Student: The target is a type II toxin-antitoxin system RelE/ParE family toxin from Streptomyces.

Target sequence: MSSAQSTALEPILSVQAREEYHSLNDAQASVIDRALGMLARDPEARGTVDEGQGARRAFVSQELQIRYGTHEQYLVIAEIIVTGGGFLLGGGA

Starting minibinder: MEEFYKKQFRRLLKSSKSREEAQRNGRFFISVKVELLRKLEETDPEKAEIAKELLADLIAIYWDFMRENQ

Tutor: All the structures and binding effects here come from computation rather than measurement.

Student: What does L55M do to the binder?

Tutor: It is predicted to impair binding severely. L55, in the binder's third helix, lies against the target's I12 and Y74. Methionine keeps Y74 but loses I12. Both side chains are hydrophobic, so the likely issue is shape: branched leucine may fill this space better than a slender, flexible chain.

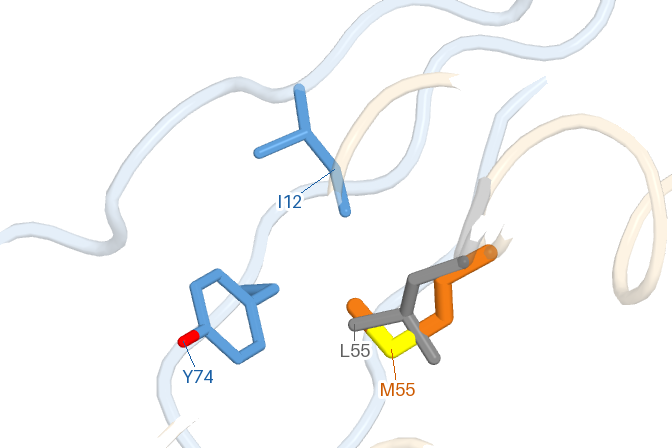
L55M beside the target's I12 and Y74, with the old side chain gray, the new one orange and target residues blue. Only one of the repeated predictions is pictured each time, with dashes for its possible hydrogen bonds; only those that persist from model to model count as bonds in the text.

Student: And I59S, one turn along that helix?

Tutor: The modelled interface improves. Isoleucine rests against the target's H71 and V76, whereas serine gives up that packing and hydrogen-bonds to H71. Elsewhere, the binder's V34 gains contact with the target's H71 and E72, and its E41 forms a hydrogen bond to the target's Y74, though L55 loses touch with that ring. A small polar residue may suit the histidine and let the second helix settle closer. This mutant becomes the baseline.

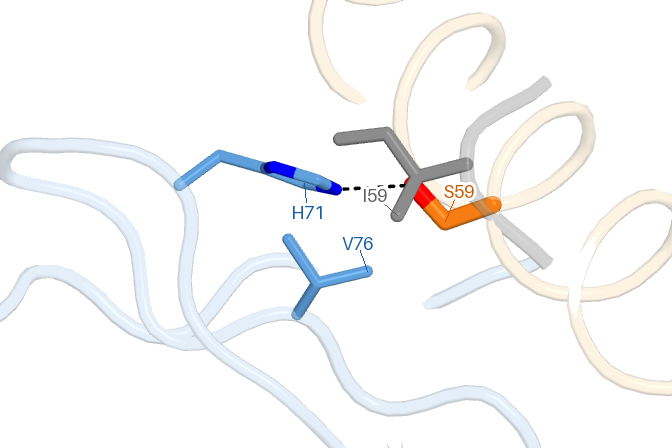
I59S with the target's H71 and V76.

Student: How does W63M fare?

Tutor: The modelled interface deteriorates sharply. The third-helix tryptophan covers the target's Q53, G54, A55, Y68, G69, V76 and A78, and hydrogen-bonds to the backbone of Q53. Methionine keeps only A55 and Y68 of that patch, and a new backbone hydrogen bond to the target's R67 evidently cannot compensate. Glycines and alanines leave room for a broad ring, which methionine probably cannot fill.

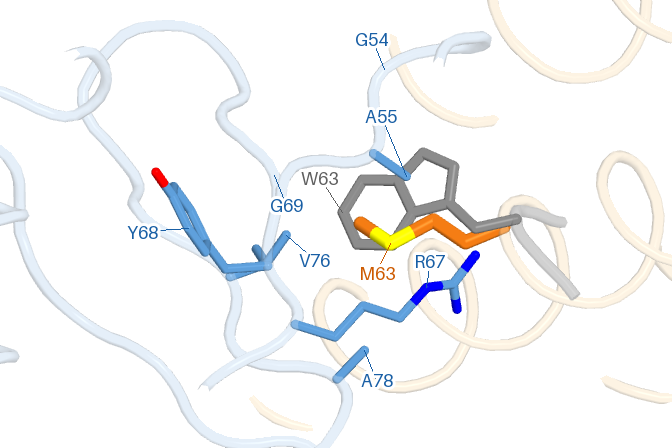
W63M among the target's G54, A55, R67, Y68, G69, V76 and A78.

Student: What about M66I?

Tutor: It is predicted to impair binding. Either residue at this spot, late in the third helix, touches the target's Q53, but in the mutant the binder's W63 no longer packs against that glutamine. The shorter, branched isoleucine may hold Q53 less favorably.

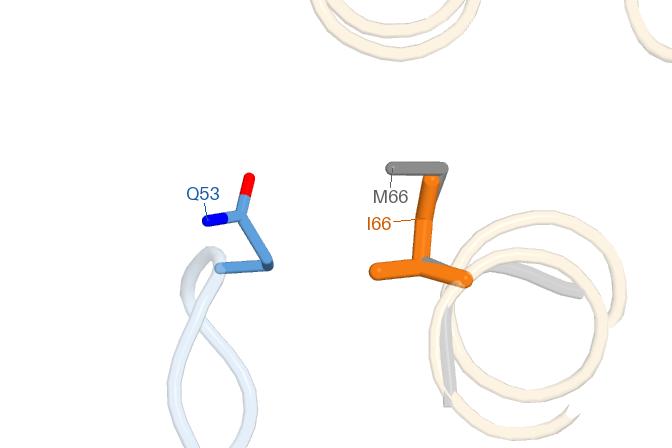
M66I next to the target's Q53.

Student: What happens with L55W?

Tutor: The modelled interface deteriorates drastically. The baseline's leucine nestles against the target's I12, but the tryptophan mutant cannot be placed reliably, so its contacts are unknown. The ring may be too bulky. Together with methionine, it suggests that the site needs leucine's particular shape.

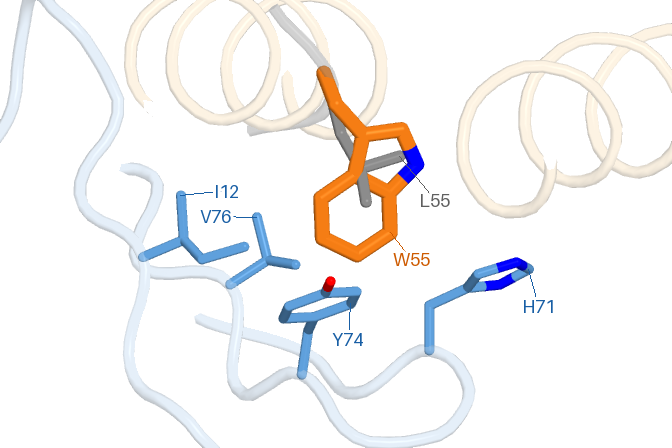
L55W with the target's I12, H71, Y74 and V76.

Student: And R38K?

Tutor: This mutation is predicted to improve binding. From the second helix, arginine and lysine both form a salt bridge with the target's E72. The only new feature is that the binder's E35 comes near E72, a pairing of like charges that should not help, so the contacts don't explain the gain. The baseline now carries I59S+R38K.

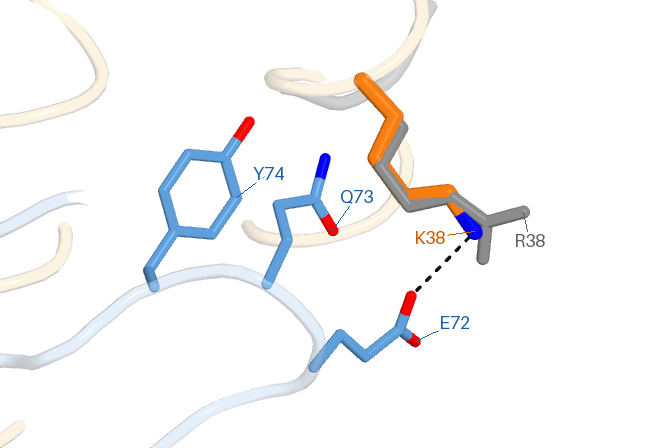
R38K near the target's E72, Q73 and Y74.

Student: What does A56T do?

Tutor: The modelled interface deteriorates badly. This third-helix alanine fits against the target's I12, L13 and S14. Threonine keeps those, reaches V76 and hydrogen-bonds to the backbone of S14. However, the binder's neighboring D57 loses its contact with S14 and its hydrogen bond to the backbone of the target's V15. The extra bulk seems to disturb a close fit, costing more than the added contacts provide.

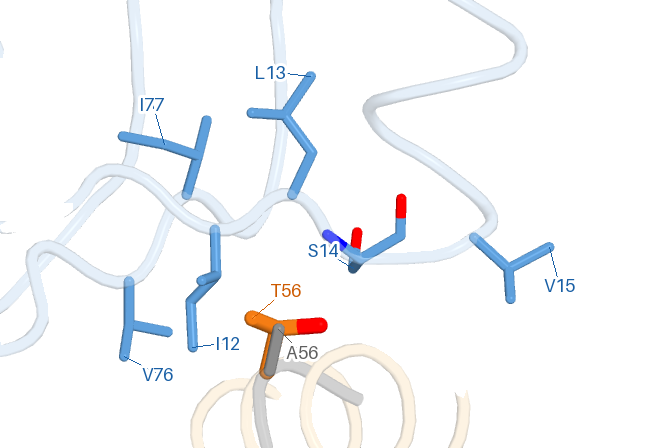
A56T with the target's I12, L13, S14, V15, V76 and I77.

Student: How about Q23I?

Tutor: Predicted binding is essentially unchanged. Q23, in the second helix, both touches and hydrogen-bonds to the target's Q53. Isoleucine retains the touch without the bond, and the binder's W63 stops packing against Q53. That hydrogen bond appears dispensable, but with nothing gained, the baseline keeps glutamine.

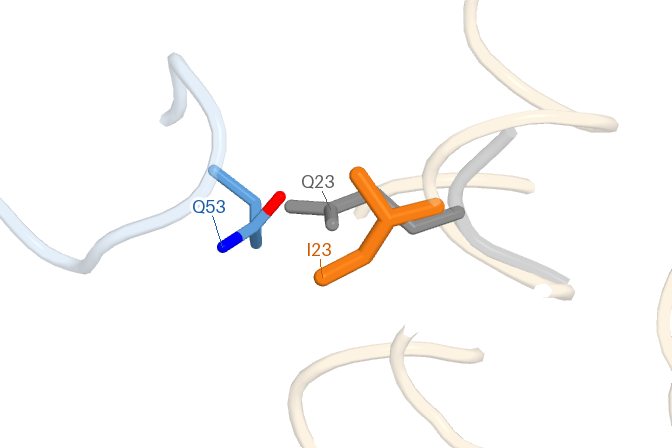
Q23I beside the target's Q53.

Student: And L37W?

Tutor: It is predicted to impair binding greatly. L37 extends from the second helix to meet the target's Y74. With tryptophan, no dependable binding arrangement emerges. Aromatic rings can pair well, but this one may lack the room or the angle to do so.

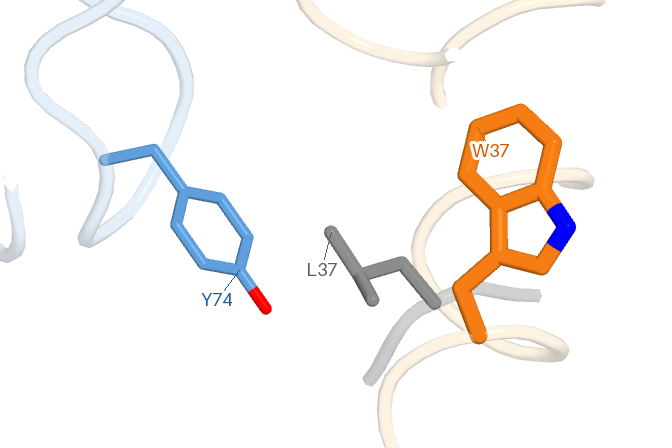
L37W with the target's Y74.

Student: What comes of A56G?

Tutor: The modelled interface deteriorates, though less than with threonine. Alanine's snug contact with the target's I12, L13 and S14 gives way to a faint brush with I12, S14 and V76. The binder's L55 shifts from I12 toward the target's Y74 and V76, and its D57 loses packing against S14. Glycine also tends to destabilize helices. A methyl group seems to be the size this space accommodates best.

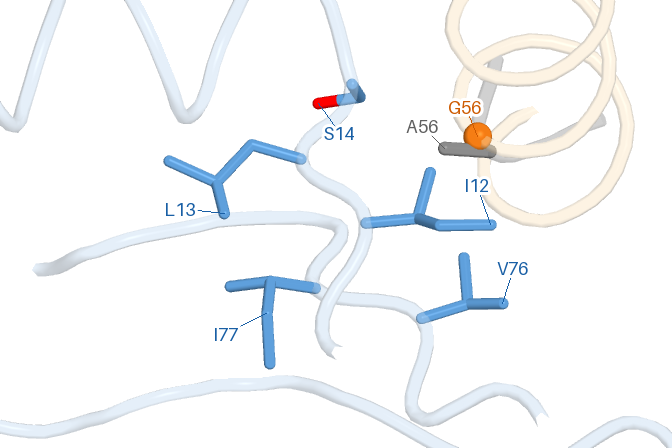
A56G with the target's I12, L13, S14, V76 and I77.

Student: What about W63D?

Tutor: Predicted binding is heavily impaired, and the mutant's position on the target is uncertain. Aspartate might seem a partner for the target's nearby R67, but it replaces the ring covering G54, A55, Y68 and G69 with a small charged group. That would probably leave the patch bare and put a charge in a largely nonpolar setting.

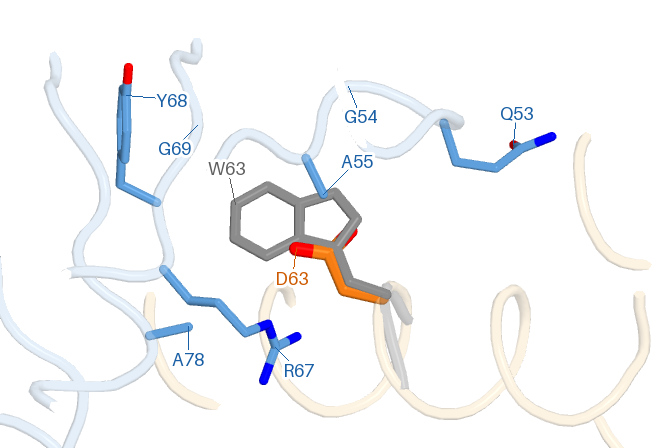
W63D laid onto the baseline's pose, with the target's Q53, G54, A55, R67, Y68, G69 and A78.

Student: How does L37M compare with the baseline?

Tutor: The modelled interface deteriorates markedly. Methionine still meets the target's Y74, as leucine does, and the only contact lost is between the binder's Q23 and the target's Q53. That hardly accounts for so large an effect. Leucine's shape may matter in a way these contacts don't capture.

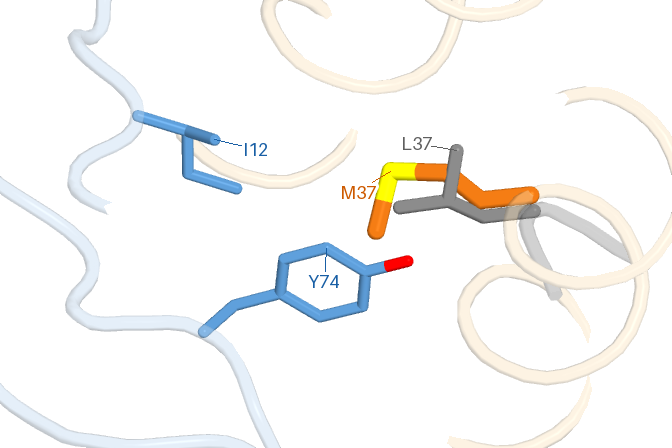
L37M near the target's I12 and Y74.

Student: And L37F?

Tutor: It is predicted to impair binding strongly. Phenylalanine only grazes the target's Y74, where leucine makes firm contact. The binder's K52 and L55 now touch that tyrosine, but its E41 loses packing there, and its S59 loses the hydrogen bond to the target's H71. Given tryptophan and methionine as well, hydrophobicity alone appears insufficient at this position.

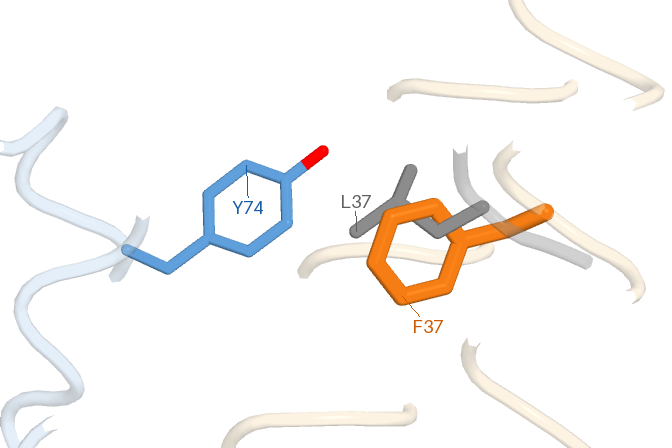
L37F beside the target's Y74.

Student: What does Y62F do?

Tutor: The modelled interface deteriorates substantially. Y62, in the third helix, hydrogen-bonds to the target's Q53. Phenylalanine lacks the hydroxyl and scarcely reaches that residue. With no other contact changing, this bond looks important, unlike the one the binder's Q23 makes to the same glutamine.

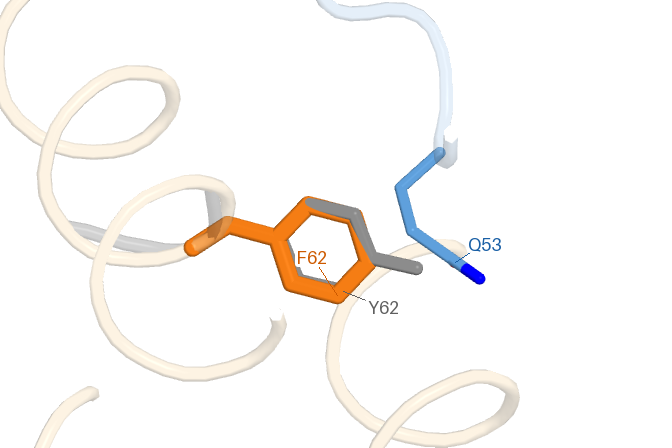
Y62F with the target's Q53.

Student: What happens with W63F?

Tutor: It is predicted to impair binding, though less than methionine or aspartate. Phenylalanine still covers the target's G54, A55, Y68, G69 and V76, and adds a backbone hydrogen bond to the target's R67. It loses A78 and Q53, including the hydrogen bond to the Q53 backbone. A nonpolar ring seems to do part of the job, but lacks tryptophan's breadth and ring NH.

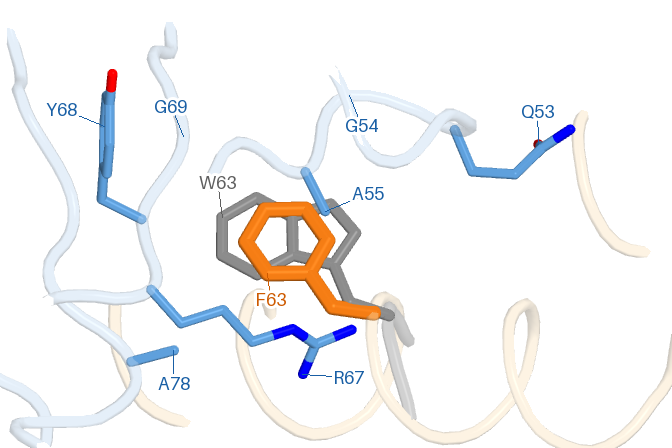
W63F among the target's Q53, G54, A55, R67, Y68, G69 and A78.

Student: And K52Q?

Tutor: The modelled interface deteriorates severely, with no trustworthy placement for the mutant. This third-helix lysine forms a salt bridge with the target's E10 and leans against I12. The binder's E41 and E49 also lie near E10, so neutral glutamine may leave those negative charges repelling each other with nothing to offset them.

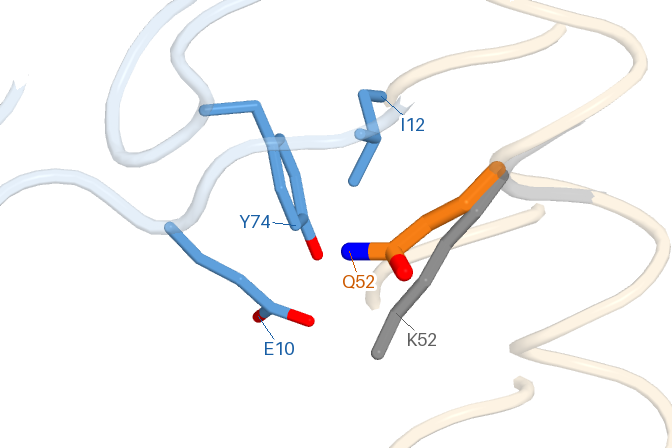
K52Q laid onto the baseline's pose, with the target's E10, I12 and Y74.

Student: How does S59E fare?

Tutor: It is predicted to impair binding drastically. Serine hydrogen-bonds to the target's H71, but how the glutamate mutant sits cannot be established. Since serine also outperforms isoleucine, the site probably favors something small and polar, and a long charged chain may not fit between the target's H71 and V76.

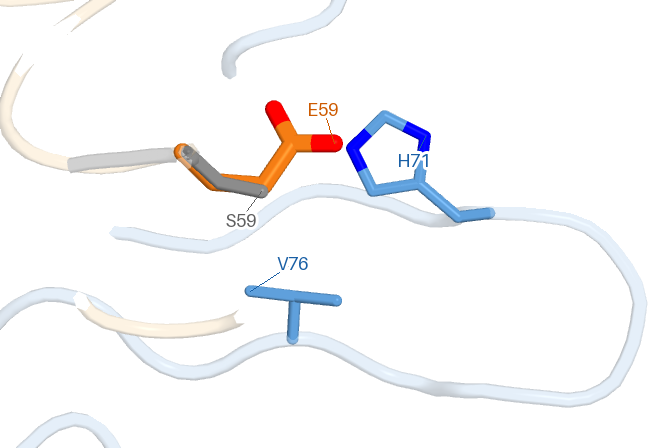
S59E laid onto the baseline's pose, with the target's H71 and V76.

Student: What about D57S?

Tutor: The modelled interface deteriorates greatly. From the third helix, aspartate lies against the target's S14 and V15 and hydrogen-bonds to the V15 backbone. Serine only skims both and loses the bond, while the binder's Q23 loses packing against the target's Q53. A carboxylate is a good acceptor for an exposed backbone NH, and serine is probably too short to substitute.

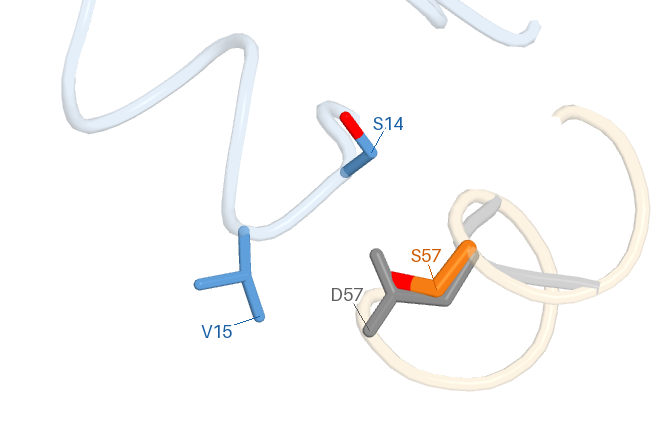
D57S beside the target's S14 and V15.

Student: And W63Y?

Tutor: This mutation is predicted to impair binding severely, more than phenylalanine does. No credible arrangement is found to replace tryptophan's coverage of the patch around the target's G54 and A55, so contacts cannot explain the difference. Tyrosine's hydroxyl may point somewhere with no room or partner for it. The baseline keeps tryptophan.

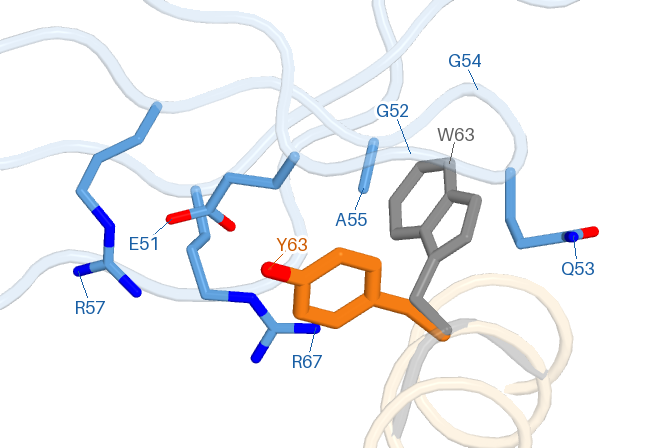
W63Y laid onto the baseline's pose, with the target's E51, G52, Q53, G54, A55, R57 and R67.

Student: Which design comes out best overall?

Tutor: The one carrying I59S+R38K. Its interface is modelled with confidence, and it is predicted to bind far better than the starting design.

Final sequence: MEEFYKKQFRRLLKSSKSREEAQRNGRFFISVKVELLKKLEETDPEKAEIAKELLADLSAIYWDFMRENQ

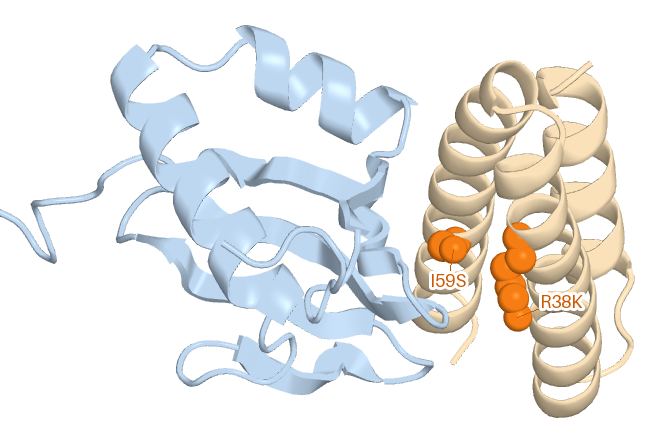
The whole final complex, with the target pale blue, the binder pale orange and the side chains that differ from the start as orange spheres.

Student: So what does this target want from a binder?

Tutor: The predictions favor closely fitted side chains on the second and third helices. The binder's W63 spreads over the target's patch around G54, A55, Y68 and G69, and no tested replacement matches it. Leucines at binder positions 37 and 55 suit the target's Y74 and I12, while alanine at 56 fits against the target's I12, L13 and S14. Methionine is preferred to isoleucine at 66.

Among the polar contacts, the predictions favor the binder's K52 opposite the target's E10, D57 at the backbone of the target's V15, S59 beside the target's H71, and Y62 reaching the target's Q53. Lysine does better than arginine at 38, facing the target's E72, while binder position 23 tolerates isoleucine.

They argue against swapping either leucine for methionine or an aromatic ring, enlarging or shrinking A56, putting an acid at 59 or 63, and removing the charge at 52, the carboxylate at 57 or the hydroxyl at 62.